Interviewer: The target is a stress-response A/B barrel domain-containing protein from Aspergillus, or possibly one domain of it: MTVVRIETWDFKADVPTASIKEMCDRYLALKKELPFILSFTGGLSWEMFEDSRQRVVFVIEFENQDDLNRYIDDPTHVALEMNMGSDAVTEGVRNNQYTNGFWG

The starting binder is a nanobody, numbered sequentially along its chain: QVQLVESGGGLVQAGGSLRLSCAASGRTDSIRYMGWFRQAQGKEREFVATIYLKGGLTYYTNSVKGRFTISRDDATNTVYLQMNSLKPEDTAIYYCAAKLNRYDSGFFRTDGYDYWGQGTQVTVSS

In silico complex, binder last:
């Protein structure tokens, strides 16, 4: 069974959408650099916030937990998430992991 | 368990420098990030800087970039915060923190860190 990681990234209201797209394009490009990643997709959430933050959601799939750990510890990944963190709403950066197909 | 002990705080005039130290002991091989947070009187604890111990990458909050430098000494399990060009608004209790959780991207959030030191006071006079 594969492993799925969901990353939620909220960006501050004053961050231009074009800048968010640029950062997200660089993040999605990790799929090419890390060929063990089975799938790496993402998009701007449909959620609307009173403070005008913009939420991006990434869905990343791995063959197993070892590959998830390889992604998490990858220096390019760490550098990219640090860069995104500078424009992030701190409380809106959350992650979840689960085993795909657990329900059958 | 991880224990963290800060030192190096004190009183300094604006424009001056201080170097904070944080010595880690216990299960230090499991630490992924060591960072500094600060809390001014009447305010919430805020992120200052962190270092990713498995690669040496560093990250700073915008207000301290170019003035503060975080570094480490692996031989002594000690992390330093060199604070230059200090301003009165840098006055706070400075806390060292260790992050062990692999699956959380919260290297800049207080709740992303698992162990905390007792803090050291930094006071910058005008």
């Amino acid at each position: 069974m594969t492993v799925v990681r969901i990353e939620t990234w909220d960006f501050k209201a004053d961050v231009p959408t074009a800048s968010i797209k640029e950062m997200c394009d660089r993040y999605l490009a990790l799929k090419k650099e890390l060929p063990f990643i089975l799938s790496f997709t993402g998009g701007l959430s449909w959620e609307m916030f009173e403070d005008s933050r913009q939420r991006v959601v990434f869905v990343i799939e791995f063959e197993n937990q070892d590959d998830l750990n390889r992604y998490i510890d990858d220096p390019t990944h760490v550098a990219l998430e640090m860069n995104m963190g500078s424009d992030a709403v701190t409380e809106g950066v959350r992650n979840n992991q689960y085993t795909n197909g657990f329900w059958g | 368990q991880v224990q963290l002990v800060e030192s190096g705080g004190g009183l300094v005039q604006a424009g001056g420098s201080l170097r904070l130290s944080c010595a880690a002991s216990g299960r230090t091989d499991s630490i992924r990030y060591m960072g500094w947070f600060r809390q001014a009187q009447g305010k919430e604890r805020e992120f200052v800087a962190t270092i990713y111990l498995k690669g040496g990458l560093t990250y700073y909050t915008n207000s301290v970039k170019g003035r503060f430098t975080i570094s480490r000494d692996d031989a002594t399990n000690t992390v330093y915060l060199q604070m230059n060009s200090l301003k009165p608004e840098d006055t706070a209790i400075y806390y060292c923190a260790a992050k062990l959780n692999r699956y959380d991207s919260g290297f800049f959030r207080t709740d992303g860190y698992d162990y905390w030191g007792q803090g050291t006071q930094v006071t910058v006079s005008s």

Where does it sit?

Designer: Mostly on the target's helices, across Q65 to V78 and on to M82 and T90, with CDR3 also reaching strand residues R5, N95 and Q97. The structures are models, so every effect on binding is a prediction, not a measurement.

Interviewer: Take Y103D in CDR3. What does the tyrosine touch?

Designer: It packs against the target's L68, I72 and Q97 and hydrogen-bonds to Q65, N69 and, through its backbone, R5. The swap reduces predicted binding, and the mutant has no reliable pose. A short, charged side chain probably suits that partly hydrophobic patch poorly.

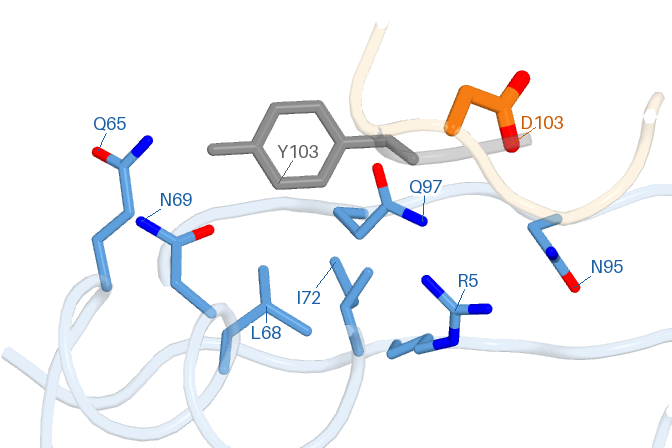
Y103D beside the target's Q65, L68, N69 and I72, with the old side chain gray, the new one orange and target residues blue. In every panel, a dashed line is a polar contact in that particular model; the discussion ignores those that don't recur across predictions.

Interviewer: And Y103T, an uncharged replacement at the same patch?

Designer: Predicted binding is reduced again. Threonine makes no lasting contact, and the binder's Y33 and S105 lose their hydrogen bonds to the target's E81. That suggests reach matters here, beyond avoiding charge.

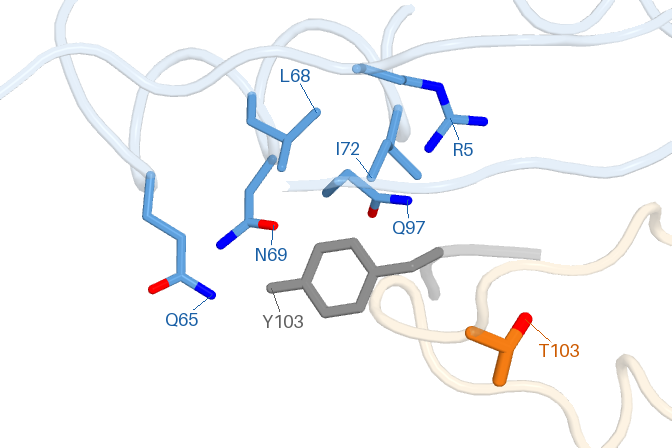
Y103T with the target's L68, I72 and Q97.

Interviewer: R32Y replaces a CDR1 arginine that forms a salt bridge with the target's D73. What happens?

Designer: Predicted binding is essentially unchanged, though tyrosine only grazes D73. The bridge seems dispensable, perhaps because the binder's R102 also pairs with that aspartate. The starting design remains the running best.

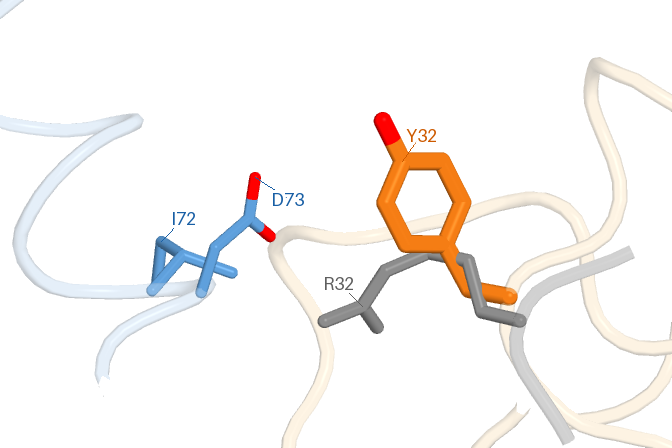
R32Y near the target's I72 and D73.

Interviewer: What about R102H? Besides pairing with D73, that CDR3 arginine lies against the target's N69 and I72.

Designer: This mutant has reduced predicted binding. Histidine keeps I72 and makes backbone hydrogen bonds to the target's R5 and N95, but the salt bridge and N69 packing go, as do the binder's hydrogen bonds to E81. Arginine's length and charge probably fit better.

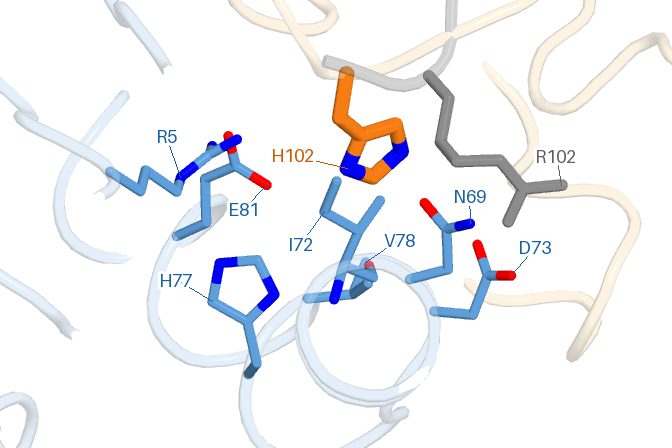
R102H with the target's R5, N69, I72 and D73.

Interviewer: Y103P returns to the tyrosine resting on the target's L68 and I72.

Designer: Predicted binding is reduced, and no dependable pose emerges. Proline offers neither the reach nor the hydroxyl, and may also distort the loop.

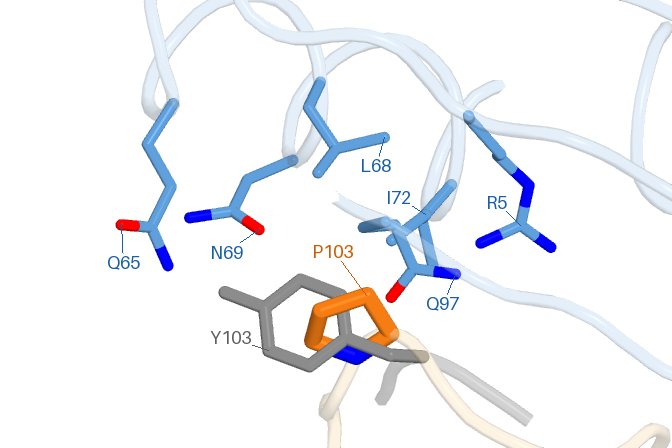
Y103P beside the target's Q65, L68, N69 and I72.

Interviewer: D111L changes a CDR3 aspartate that just brushes the target's R94.

Designer: It leaves predicted binding about unchanged. Leucine finds no consistent partner, so this position appears peripheral. The swap isn't kept.

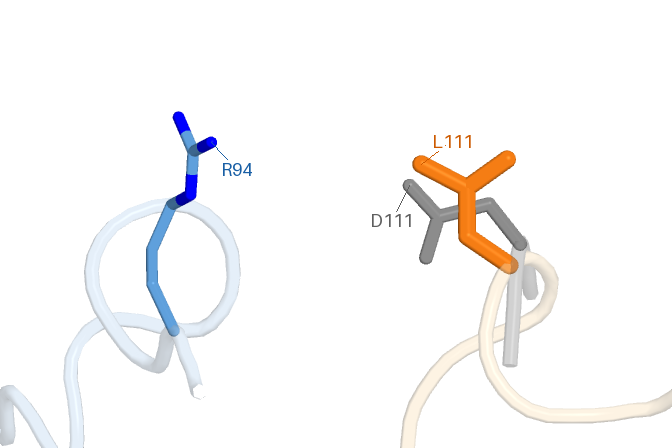
D111L near the target's R94.

Interviewer: In CDR3, F107 lies against the target's E81 and M82. How does F107K fare?

Designer: Predicted binding is reduced. Lysine could in principle pair with E81, but the mutant has no trustworthy pose, so a neighboring opposite charge is evidently no guarantee.

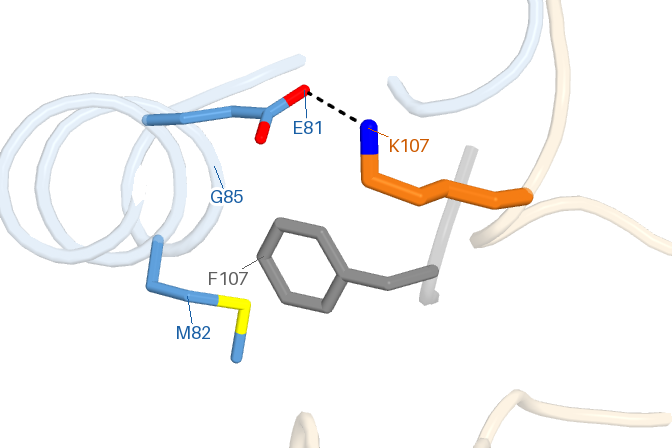
F107K with the target's E81, M82 and G85.

Interviewer: Now Y52G/Y103N. In CDR2, Y52 hydrogen-bonds to the target's D73 and rests on V78, while Y103 covers L68 and I72.

Designer: Predicted binding is greatly reduced, with no reliable pose. Removing both rings plausibly strips packing from separate parts of the site, though the blame can't be divided.

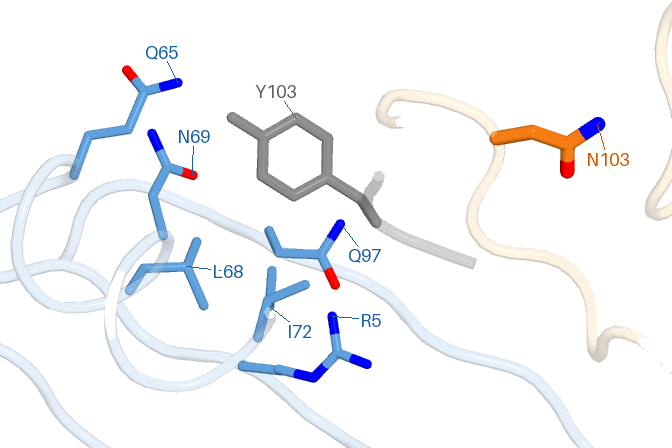
Y103N, laid onto the earlier design's pose, with the target's L68, I72 and Q97.

Interviewer: F107L puts a different hydrophobic side chain where phenylalanine meets the target's E81 and M82.

Designer: Here too predicted binding is reduced and the pose is uncertain. Hydrophobicity alone doesn't seem to be enough.

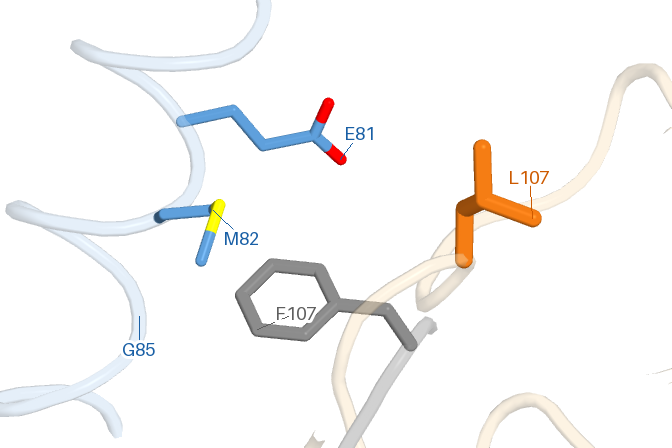
F107L beside the target's E81 and M82.

Interviewer: And F107P, facing those same residues?

Designer: Predicted binding comes out roughly unchanged. Proline only skims the target's E81, and the loop's contacts rearrange: the binder's S105 loses hydrogen bonds, while R109 trades the target's V93 backbone for that of E91. So the aromatic ring isn't indispensable. Proline may compensate by shaping the loop, but the contacts don't settle why it succeeds where leucine fails. The running best is still the start.

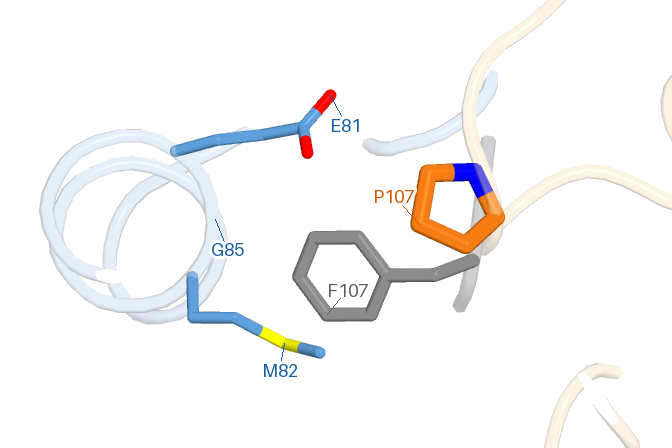
F107P with the target's E81, M82 and G85.

Interviewer: D104S alters a CDR3 aspartate in marginal contact with the target's N95.

Designer: Predicted binding is improved, making this the running best. Serine is just as marginal. The binder's R102 gains packing on the target's D73, yet Y33 and S105 lose their hydrogen bonds to E81, and Y33 its packing on M82. The contacts don't readily explain the gain; shedding a negative charge near an acidic surface may help.

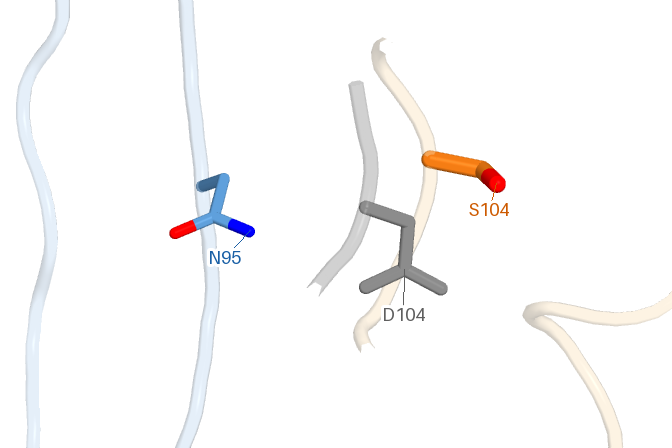
D104S next to the target's N95.

Interviewer: On that background, what about T58I? This CDR2 threonine hardly reaches the target's M82.

Designer: The swap reduces predicted binding. Isoleucine makes no stable contact and the pose shifts, pulling the binder's R32 and Y52 off the target's D73. New CDR3 contacts apparently don't compensate, so the effect looks indirect.

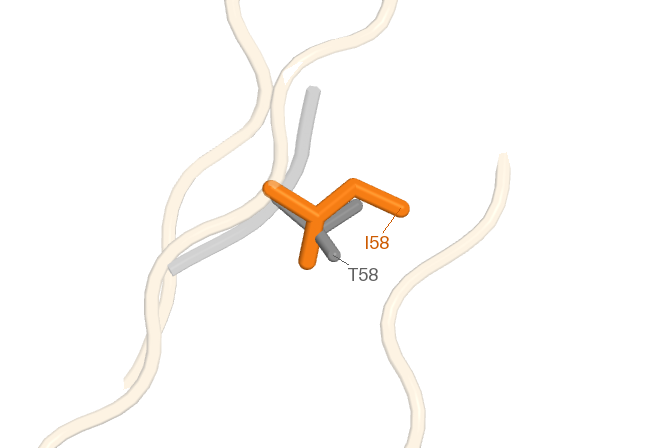
T58I, with the old binder laid onto the new pose and no target residue close enough to draw.

Interviewer: L57V shortens the CDR2 leucine lying across the target's V78, A79 and M82.

Designer: Predicted binding is reduced. Valine holds only M82, and although the binder's Y33 regains that methionine, leucine's extra reach is probably needed to span the patch.

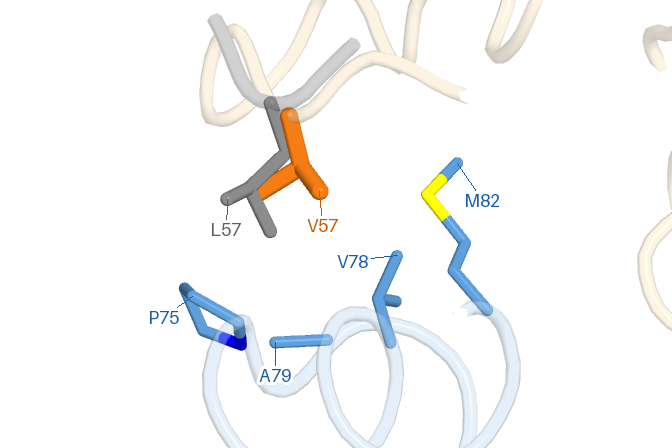
L57V with the target's P75, V78, A79 and M82.

Interviewer: Consider S104G/R109E in CDR3. S104 grazes the target's N95, and R109 packs against T90 and E91 and hydrogen-bonds to their backbone.

Designer: Together they sharply reduce predicted binding, leaving no credible pose. Glutamate can't donate those hydrogen bonds and may repel E91, while glycine may loosen the loop. Neither effect is isolated.

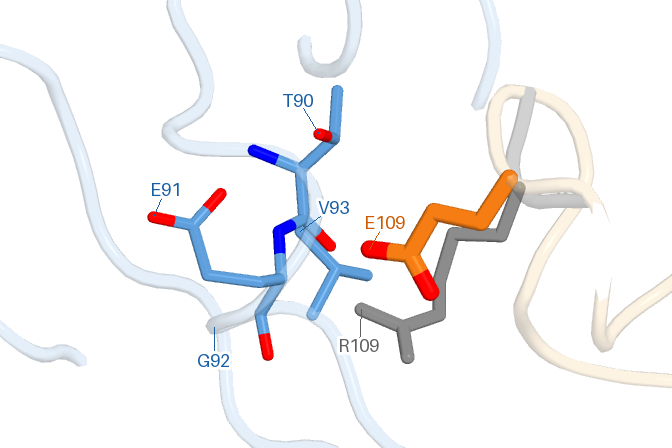
R109E, laid onto the earlier design's pose, near the target's T90, E91 and V93.

Interviewer: Y33F/Y52F removes a hydroxyl from each tyrosine. Y33, in CDR1, now only skirts the target's V78, E81 and M82. Y52 packs on D73 and V78 and hydrogen-bonds to the D73 backbone.

Designer: The pair improves predicted binding and joins D104S in the running best. F33 settles on V78, F52 keeps its packing without the hydrogen bond, and the binder's L57 gains the target's P75. A more hydrophobic cluster around V78 is the likely benefit, though neither swap can be credited alone.

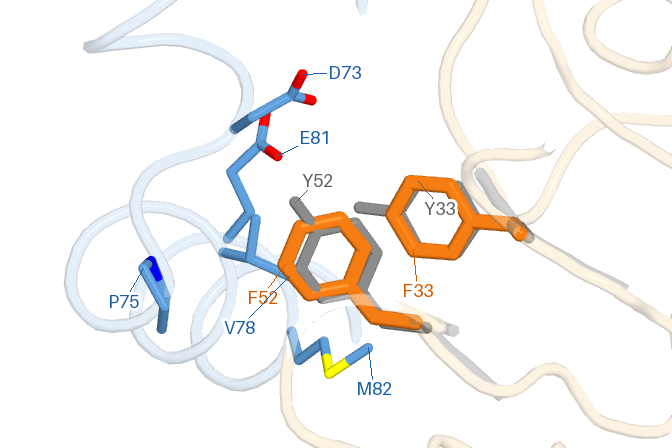
Y33F/Y52F around the target's D73, P75, V78 and M82.

Interviewer: G106P replaces a CDR3 glycine with no regular contact.

Designer: Predicted binding is improved, and the swap is kept. Proline packs against the target's V93, and may also stiffen the loop in a useful shape.

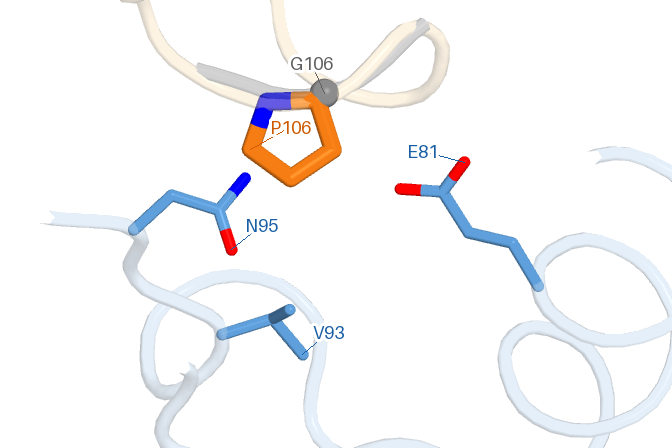
G106P with the target's E81, V93 and N95.

Interviewer: Which design comes out best overall?

Designer: Y33F/Y52F/D104S/G106P, with greatly improved predicted binding over the start and a confidently modeled interface: QVQLVESGGGLVQAGGSLRLSCAASGRTDSIRFMGWFRQAQGKEREFVATIFLKGGLTYYTNSVKGRFTISRDDATNTVYLQMNSLKPEDTAIYYCAAKLNRYSSPFFRTDGYDYWGQGTQVTVSS

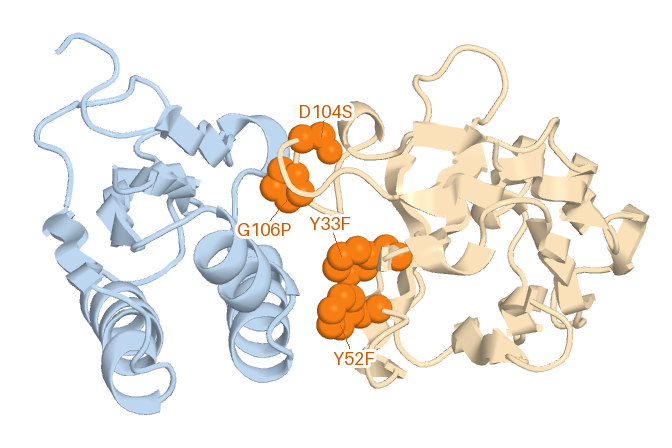
The final complex, target pale blue and binder pale orange, with side chains that differ from the start as orange spheres.

Interviewer: So what does this target want from a binder?

Designer: The predictions favor hydrophobic cover for the target's helical patch from P75 to M82, supplied by the binder's F33, F52 and a full-length L57. They favor tyrosine at binder position 103, spanning the target's L68 and I72 while hydrogen-bonding to Q65 and N69, and arginine at 102, pairing with D73. Around the target's V93, the best model uses P106 and F108 for packing and R109 for backbone hydrogen bonds.

Serine is preferred to aspartate at binder position 104, and 107 accepts phenylalanine or proline, while 32 and 111 tolerate the swaps tried. The predictions argue against shrinking 57, 102 or 103, against lysine or leucine at 107, and against isoleucine at 58. They also disfavor the combinations Y52G/Y103N and S104G/R109E.